Scientist: The target is a DUF3630 family protein from Fluviicola: MENPIKYSYKLRPGYGSDELLIELDGKDQPDELQTDLILILEQNGFKLTELKDIWQNDEWSFIFRSQQGVVLLSRDTVWDFFFLMGENNQADILKLDEILSKNPLFEKLNVNNSDYQ

The starting minibinder is: GRLIEVLVDGDVDLVYDILASALPPYLRGHFARYANEPLKDVETDDKAWLSKQVLKYFSKFLRLSGMDKDISFEWRIIPLEGEDFSVYIRIRFN

Here is the predicted structure of the unmutated complex.
């Protein structure tokens, strides 16, 4: 039996937007999700360049850089919501979707884009 | 651009109404659901903490909707006597 699925994610638009982002759920293992995401990104050409503790927002923000641009990994430290967003960098979000869809620890959930219009 | 700059009583519903009023109408329902869902079953008497959650969710919602490119948002909770507080809100539109 292969490794059990540990995490889920959605590729979905921002609210009222055609820009895509990735929303992730670590379920009962958010610290492991954070560690696994950082490793996955670094193994796939994304360099962690900065960690910001945005204490006012209860948020840790991990800033990654690739040849294409910048990707931000955000974690809400109260509710453990995670999302990945590009800064004018949709190509890297789509690349990360492909990477995560092939990782046996992750399940890609179905999205109805009209829920975000 | 347009500016909303207010100092208001520490009332979570008042804070929410001010923040929602800054959004275009097509985003208000999304913000309502985004901010309310994690808090609807929370039982607490800490009104300052609740106001902080709504304020931080607005900040995150601006990013999740792309409005952070068009809106600057600042806030501060100002303690008063006892358990009373005020909320400073500043929203600037480009």
């Amino acid at each position: 039996m292969e490794n059990p699925i540990k995490y889920s994610y959605k590729l979905r638009p921002g609210y009222g937007s055609d820009e895509l982002l990735i929303e992730l759920d670590g379920k009962d293992q958010p610290d492991e999700l954070q560690t696994d995401l950082i490793l996955i990104l670094e193994q796939n050409g994304f360099k962690l360049t900065e960690l910001k503790d945005i204490w006012q927002n209860d948020e840790w923000s991990f800033i990654f850089r690739s040849q294409q641009g910048v990707v931000l990994l955000s974690r809400d430290t109260v509710w453990d919501f995670f999302f990945l967003m590009g800064e004018n960098n949709q190509a890297d979000i789509l690349k990360l979707d492909e990477i995560l869809s092939k990782n046996p620890l992750f399940e890609k959930l179905n999205v109805n884009n009209s829920d975000y219009q | 651009g347009r500016l909303i700059e207010v100092l208001v009583d520490g009332d979570v519903d008042l804070v929410y109404d001010i923040l929602a009023s800054a959004l275009p109408p097509y985003l208000r329902g999304h913000f309502a659901r985004y901010a309310n869902e994690p808090l609807k079953d929370v039982e607490t008497d800490d009104k300052a903490w609740l106001s902080k959650q709504v304020l931080k969710y607005f900040s995150k919602f601006l990013r999740l909707s792309g409005m952070d490119k068009d809106i600057s948002f600042e806030w501060r909770i100002i303690p008063l006597e006892g358990e009373d507080f005020s909320v400073y809100i500043r929203i600037r539109f480009n």

Colleague: The structures and binding effects here are all computed predictions, so experiments might show something different.

Scientist: The first round is Y34F, in the binder's second helix. Is it neutral for binding?

Colleague: No, it's predicted to help, and it becomes the working design. Either ring rests against target Tyr15, so shedding the hydroxyl may suit a nonpolar contact. Binder Lys60 also gains a salt bridge to target Glu59.

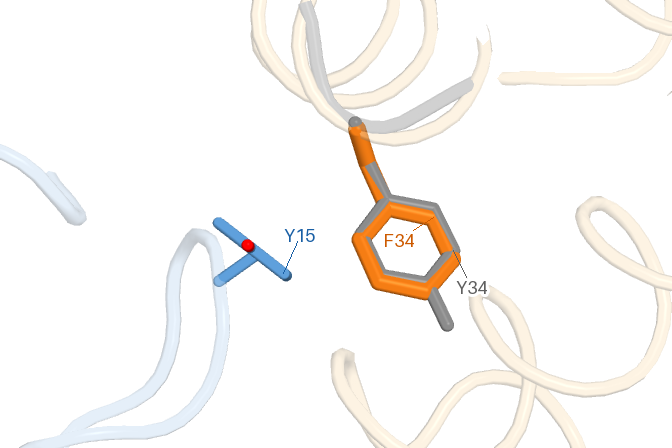
Y34F beside target Tyr15, with the old side chain gray, the new one orange and target residues blue. The close-ups each come from a single predicted structure, whose polar contacts are dashed; the discussion ignores those that don't recur across predictions.

Scientist: True or false: S65I, in the third helix, binds less tightly than the working design.

Colleague: True, far less tightly in the prediction, so we keep Ser65. The serine sits against target Tyr15, while the isoleucine variant can't be placed reliably on the target. There may be no room for a bulky, branched side chain.

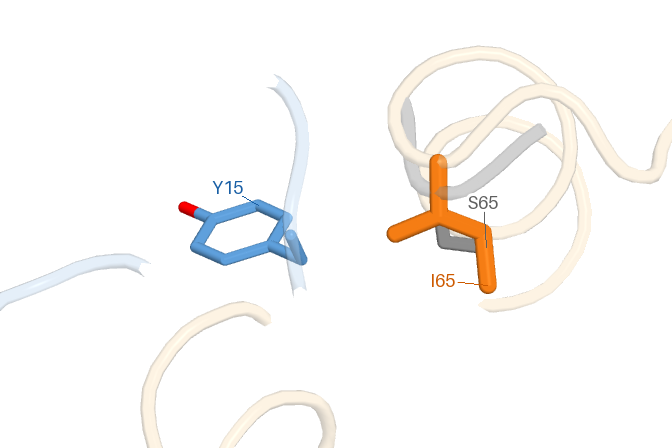
S65I laid onto the earlier design's pose, beside target Tyr15.

Scientist: Does P38M, in the second helix, make the binder less sticky?

Colleague: No, it's modelled as about equally sticky, and Pro38 stays. Proline touches target Trp79 and Phe81, whereas methionine keeps only Phe81. Binder Lys60 also loses its bridge to target Glu59, apparently at little cost.

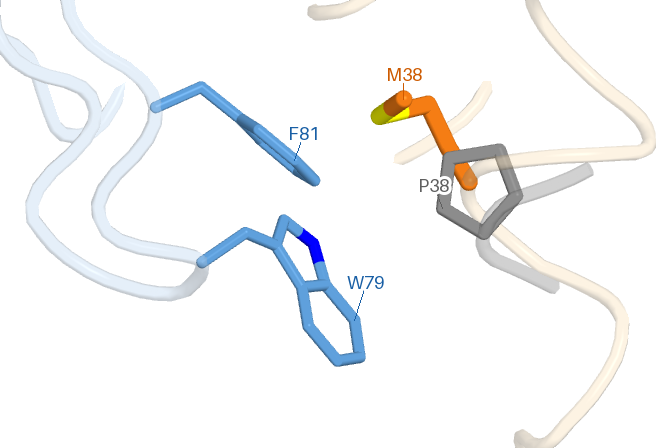
P38M with target Trp79 and Phe81.

Scientist: Would you expect K56R, in the third helix, to destabilise the complex?

Colleague: No, I'd expect a more stable complex, and the mutation joins the working design. Arginine keeps lysine's salt bridges to target Asp58 and Asp76. Its broader charged tip may explain the gain, as it adds a hydrogen bond to the target's Asn57 backbone and packing against Val78.

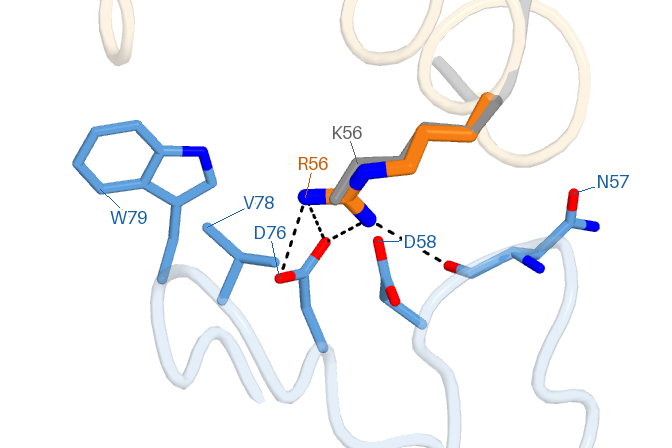
K56R among target Asn57, Asp58, Asp76 and Val78.

Scientist: Is R56F, at that same position, a neutral change?

Colleague: No, it's predicted to be very damaging, so Arg56 remains. No dependable bound arrangement emerges. Phenylalanine can't replace the salt bridges to target Asp58 and Asp76, and a greasy ring probably suits those acids poorly.

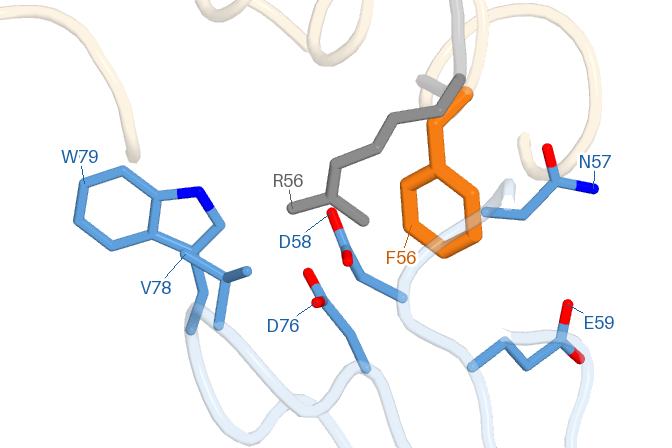
R56F near target Asn57, Asp58 and Asp76.

Scientist: True or false: K60Y, a helical turn along, weakens binding.

Colleague: False; predicted binding tightens, and we carry Tyr60 forward. Lysine forms salt bridges with target Glu59 and Asp76, while tyrosine lies against both and reaches Phe81. That broad contact may outweigh the lost charge. Nearby, binder Leu64 trades target Met85 for Leu21, and binder Lys69 gains a bridge to target Glu19.

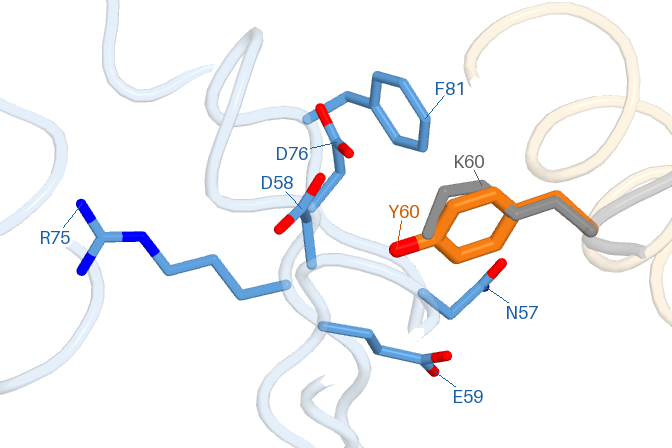
K60Y with target Glu59, Asp76 and Phe81.

Scientist: If we now go back with R56K, is the binder less sticky?

Colleague: No, predicted binding is about level, so the working design keeps Arg56. Lysine preserves both salt bridges but loses the target's Val78 and the Asn57 backbone bond. Binder Tyr60 picks up that bond, which may explain why arginine's earlier advantage disappears.

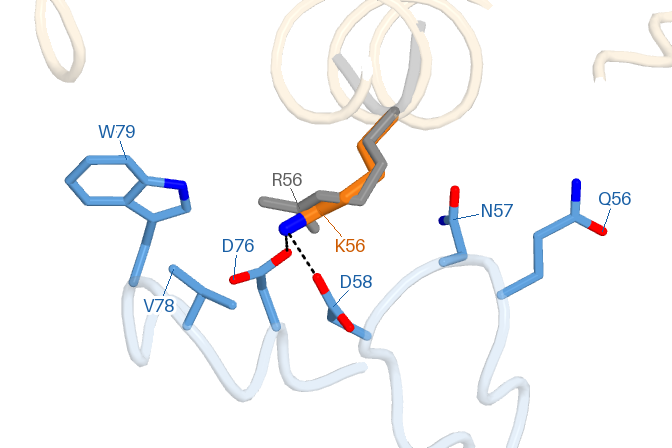
R56K beside target Asn57, Asp58, Asp76 and Val78.

Scientist: Would you expect the reversal F34Y to destabilise the complex?

Colleague: Yes, the computed complex is less stable, and Phe34 stays. Both rings still meet target Tyr15, though binder Leu64 loses target Leu21. Phenylalanine is now preferred in two backgrounds, suggesting the hydroxyl is poorly accommodated.

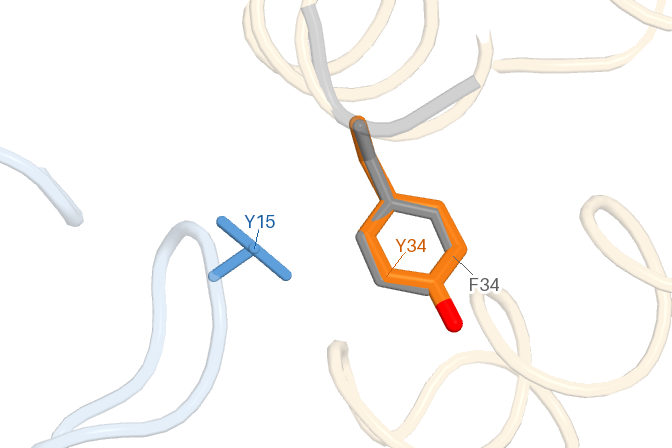
F34Y next to target Tyr15.

Scientist: Is Y60Q neutral as far as binding goes?

Colleague: No, it's predicted to be detrimental, so we retain Tyr60. Glutamine hydrogen-bonds to target Asp76 but gives up the ring's packing against Glu59, Asp76 and Phe81. As with lysine, a polar pairing seems worth less here than aromatic coverage.

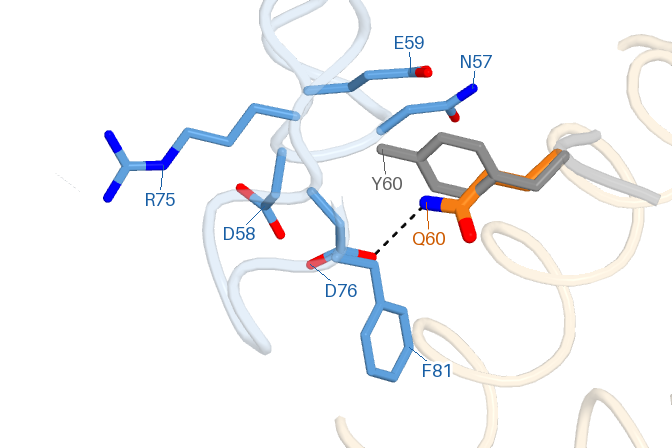
Y60Q with target Glu59, Asp76 and Phe81.

Scientist: True or false: K52R, earlier in the third helix, loosens binding.

Colleague: False; modelled binding is roughly equal, and Lys52 stays. Both form a salt bridge with target Asp58. Arginine adds hydrogen bonds to the backbone of target Trp55 and Gln56 without evident benefit, so the charge may be enough.

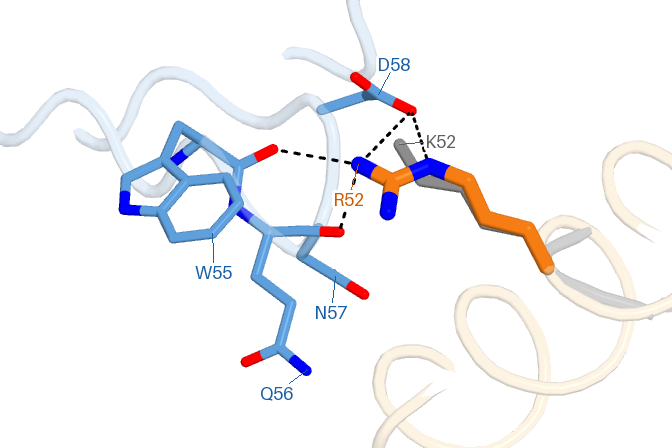
K52R alongside target Trp55, Gln56 and Asp58.

Scientist: With Y57F, also in the third helix, does the binder become less sticky?

Colleague: No, it's predicted to be stickier, and Phe57 enters the working design. It loses the hydrogen bond to target Trp79 but still leans on that ring and now meets Phe81. Binder Leu39 and Gln53 also settle against Trp79 as binder Val42 lets go. This aromatic patch seems to reward packing over that hydrogen bond.

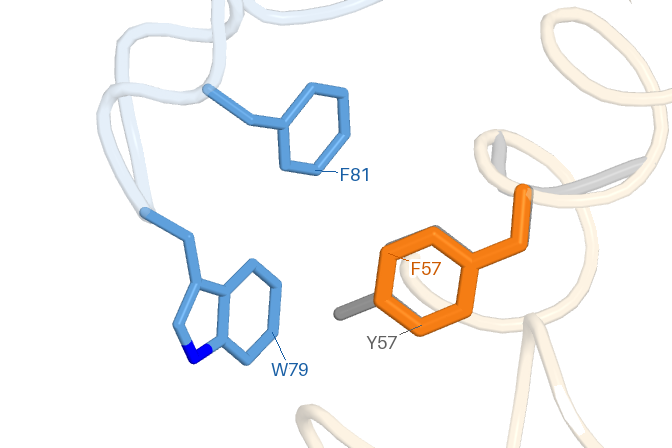
Y57F beside target Trp79 and Phe81.

Scientist: Would you expect R63H, further along that helix, to destabilise the complex?

Colleague: Yes, predicted stability falls, so we keep Arg63. Histidine touches target Met85 but lacks arginine's salt bridge to Glu59. Being shorter and mostly uncharged, it's probably a poorer partner for that acid.

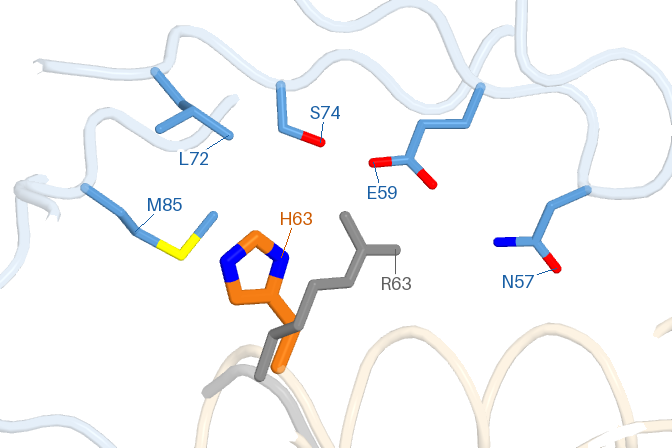
R63H near target Glu59 and Met85.

Scientist: And is R63E a neutral mutation?

Colleague: No, predicted binding is far worse, and Arg63 again stays. The bridge gives way to a negative charge close to target Glu59. Other contacts shift too, but repulsion plausibly explains why glutamate costs more than histidine.

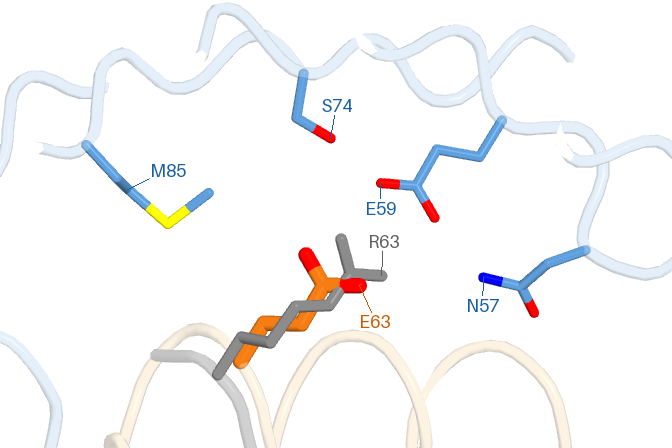
R63E with target Glu59 and Met85.

Scientist: True or false: L27D, in the second helix, binds less tightly.

Colleague: True, according to the prediction, so Leu27 remains. Leucine nestles against target Tyr15, which aspartate only grazes, and binder Tyr26 loses target Gly16. A short, charged side chain is probably poor cover for the Tyr15 ring.

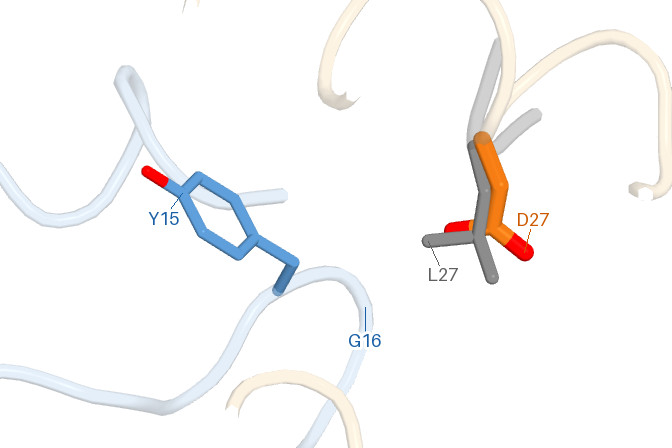
L27D beside target Tyr15 and Gly16.

Scientist: Does R76N, in the binder's second strand, reduce stickiness?

Colleague: No, computed binding is much the same, and the mutation isn't adopted. Either side chain only brushes target Gln56, so there seems little to gain or lose.

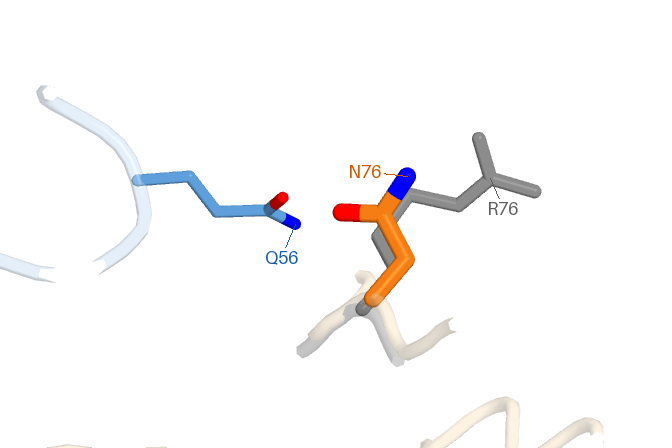
R76N near target Gln56.

Scientist: Would you expect P38D, in the second helix, to destabilise the complex?

Colleague: No, I'd expect similar stability, and Pro38 stays. Aspartate touches target Trp79 just as proline does. Together with the methionine round, that suggests a tolerant position.

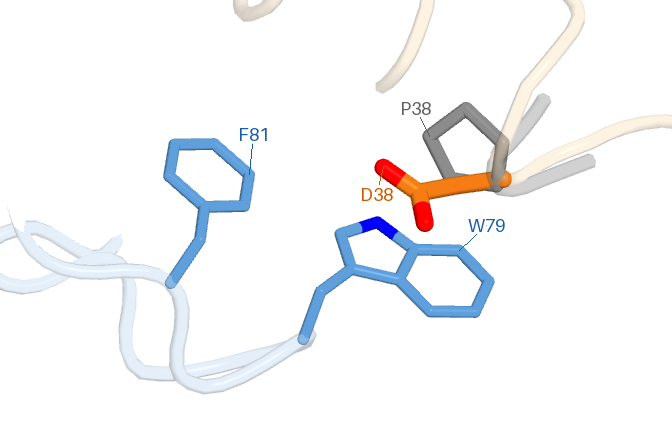
P38D with target Trp79 and Phe81.

Scientist: Which design comes out best overall?

Colleague: The one carrying Y34F+K56R+Y57F+K60Y, predicted to bind far better than the start, with a confidently modelled interface: GRLIEVLVDGDVDLVYDILASALPPYLRGHFARFANEPLKDVETDDKAWLSKQVLRFFSYFLRLSGMDKDISFEWRIIPLEGEDFSVYIRIRFN

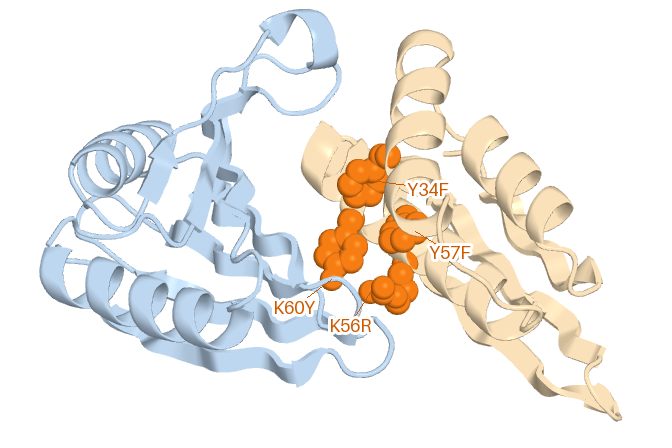
The final complex, with the target pale blue, the binder pale orange and the side chains changed by Y34F+K56R+Y57F+K60Y as orange spheres.

Scientist: So what does this target want from a binder?

Colleague: The predictions favor nonpolar packing on its aromatic residues. Target Tyr15 is surrounded by binder Leu27, His30, Phe34, Phe61, Leu64 and Ser65, although His30, Phe61 and Leu64 go untested. Target Trp79 and Phe81 suit phenylalanine at binder position 57, and tyrosine at 60 spans Phe81 and the neighbouring acids.

They also favor positive charge facing the target's acids: arginine at binder position 63 for Glu59, arginine or lysine at 52 for Asp58, and arginine at 56 for Asp58 and Asp76, with lysine comparable once binder Tyr60 is present. Binder positions 38 and 76 tolerate the mutations tried.

On the binder, the predictions argue against hydroxyls on the rings at 34 and 57, aspartate at 27, glutamine at 60 and histidine at 63, and most strongly against isoleucine at 65, phenylalanine at 56 and a negative charge at 63.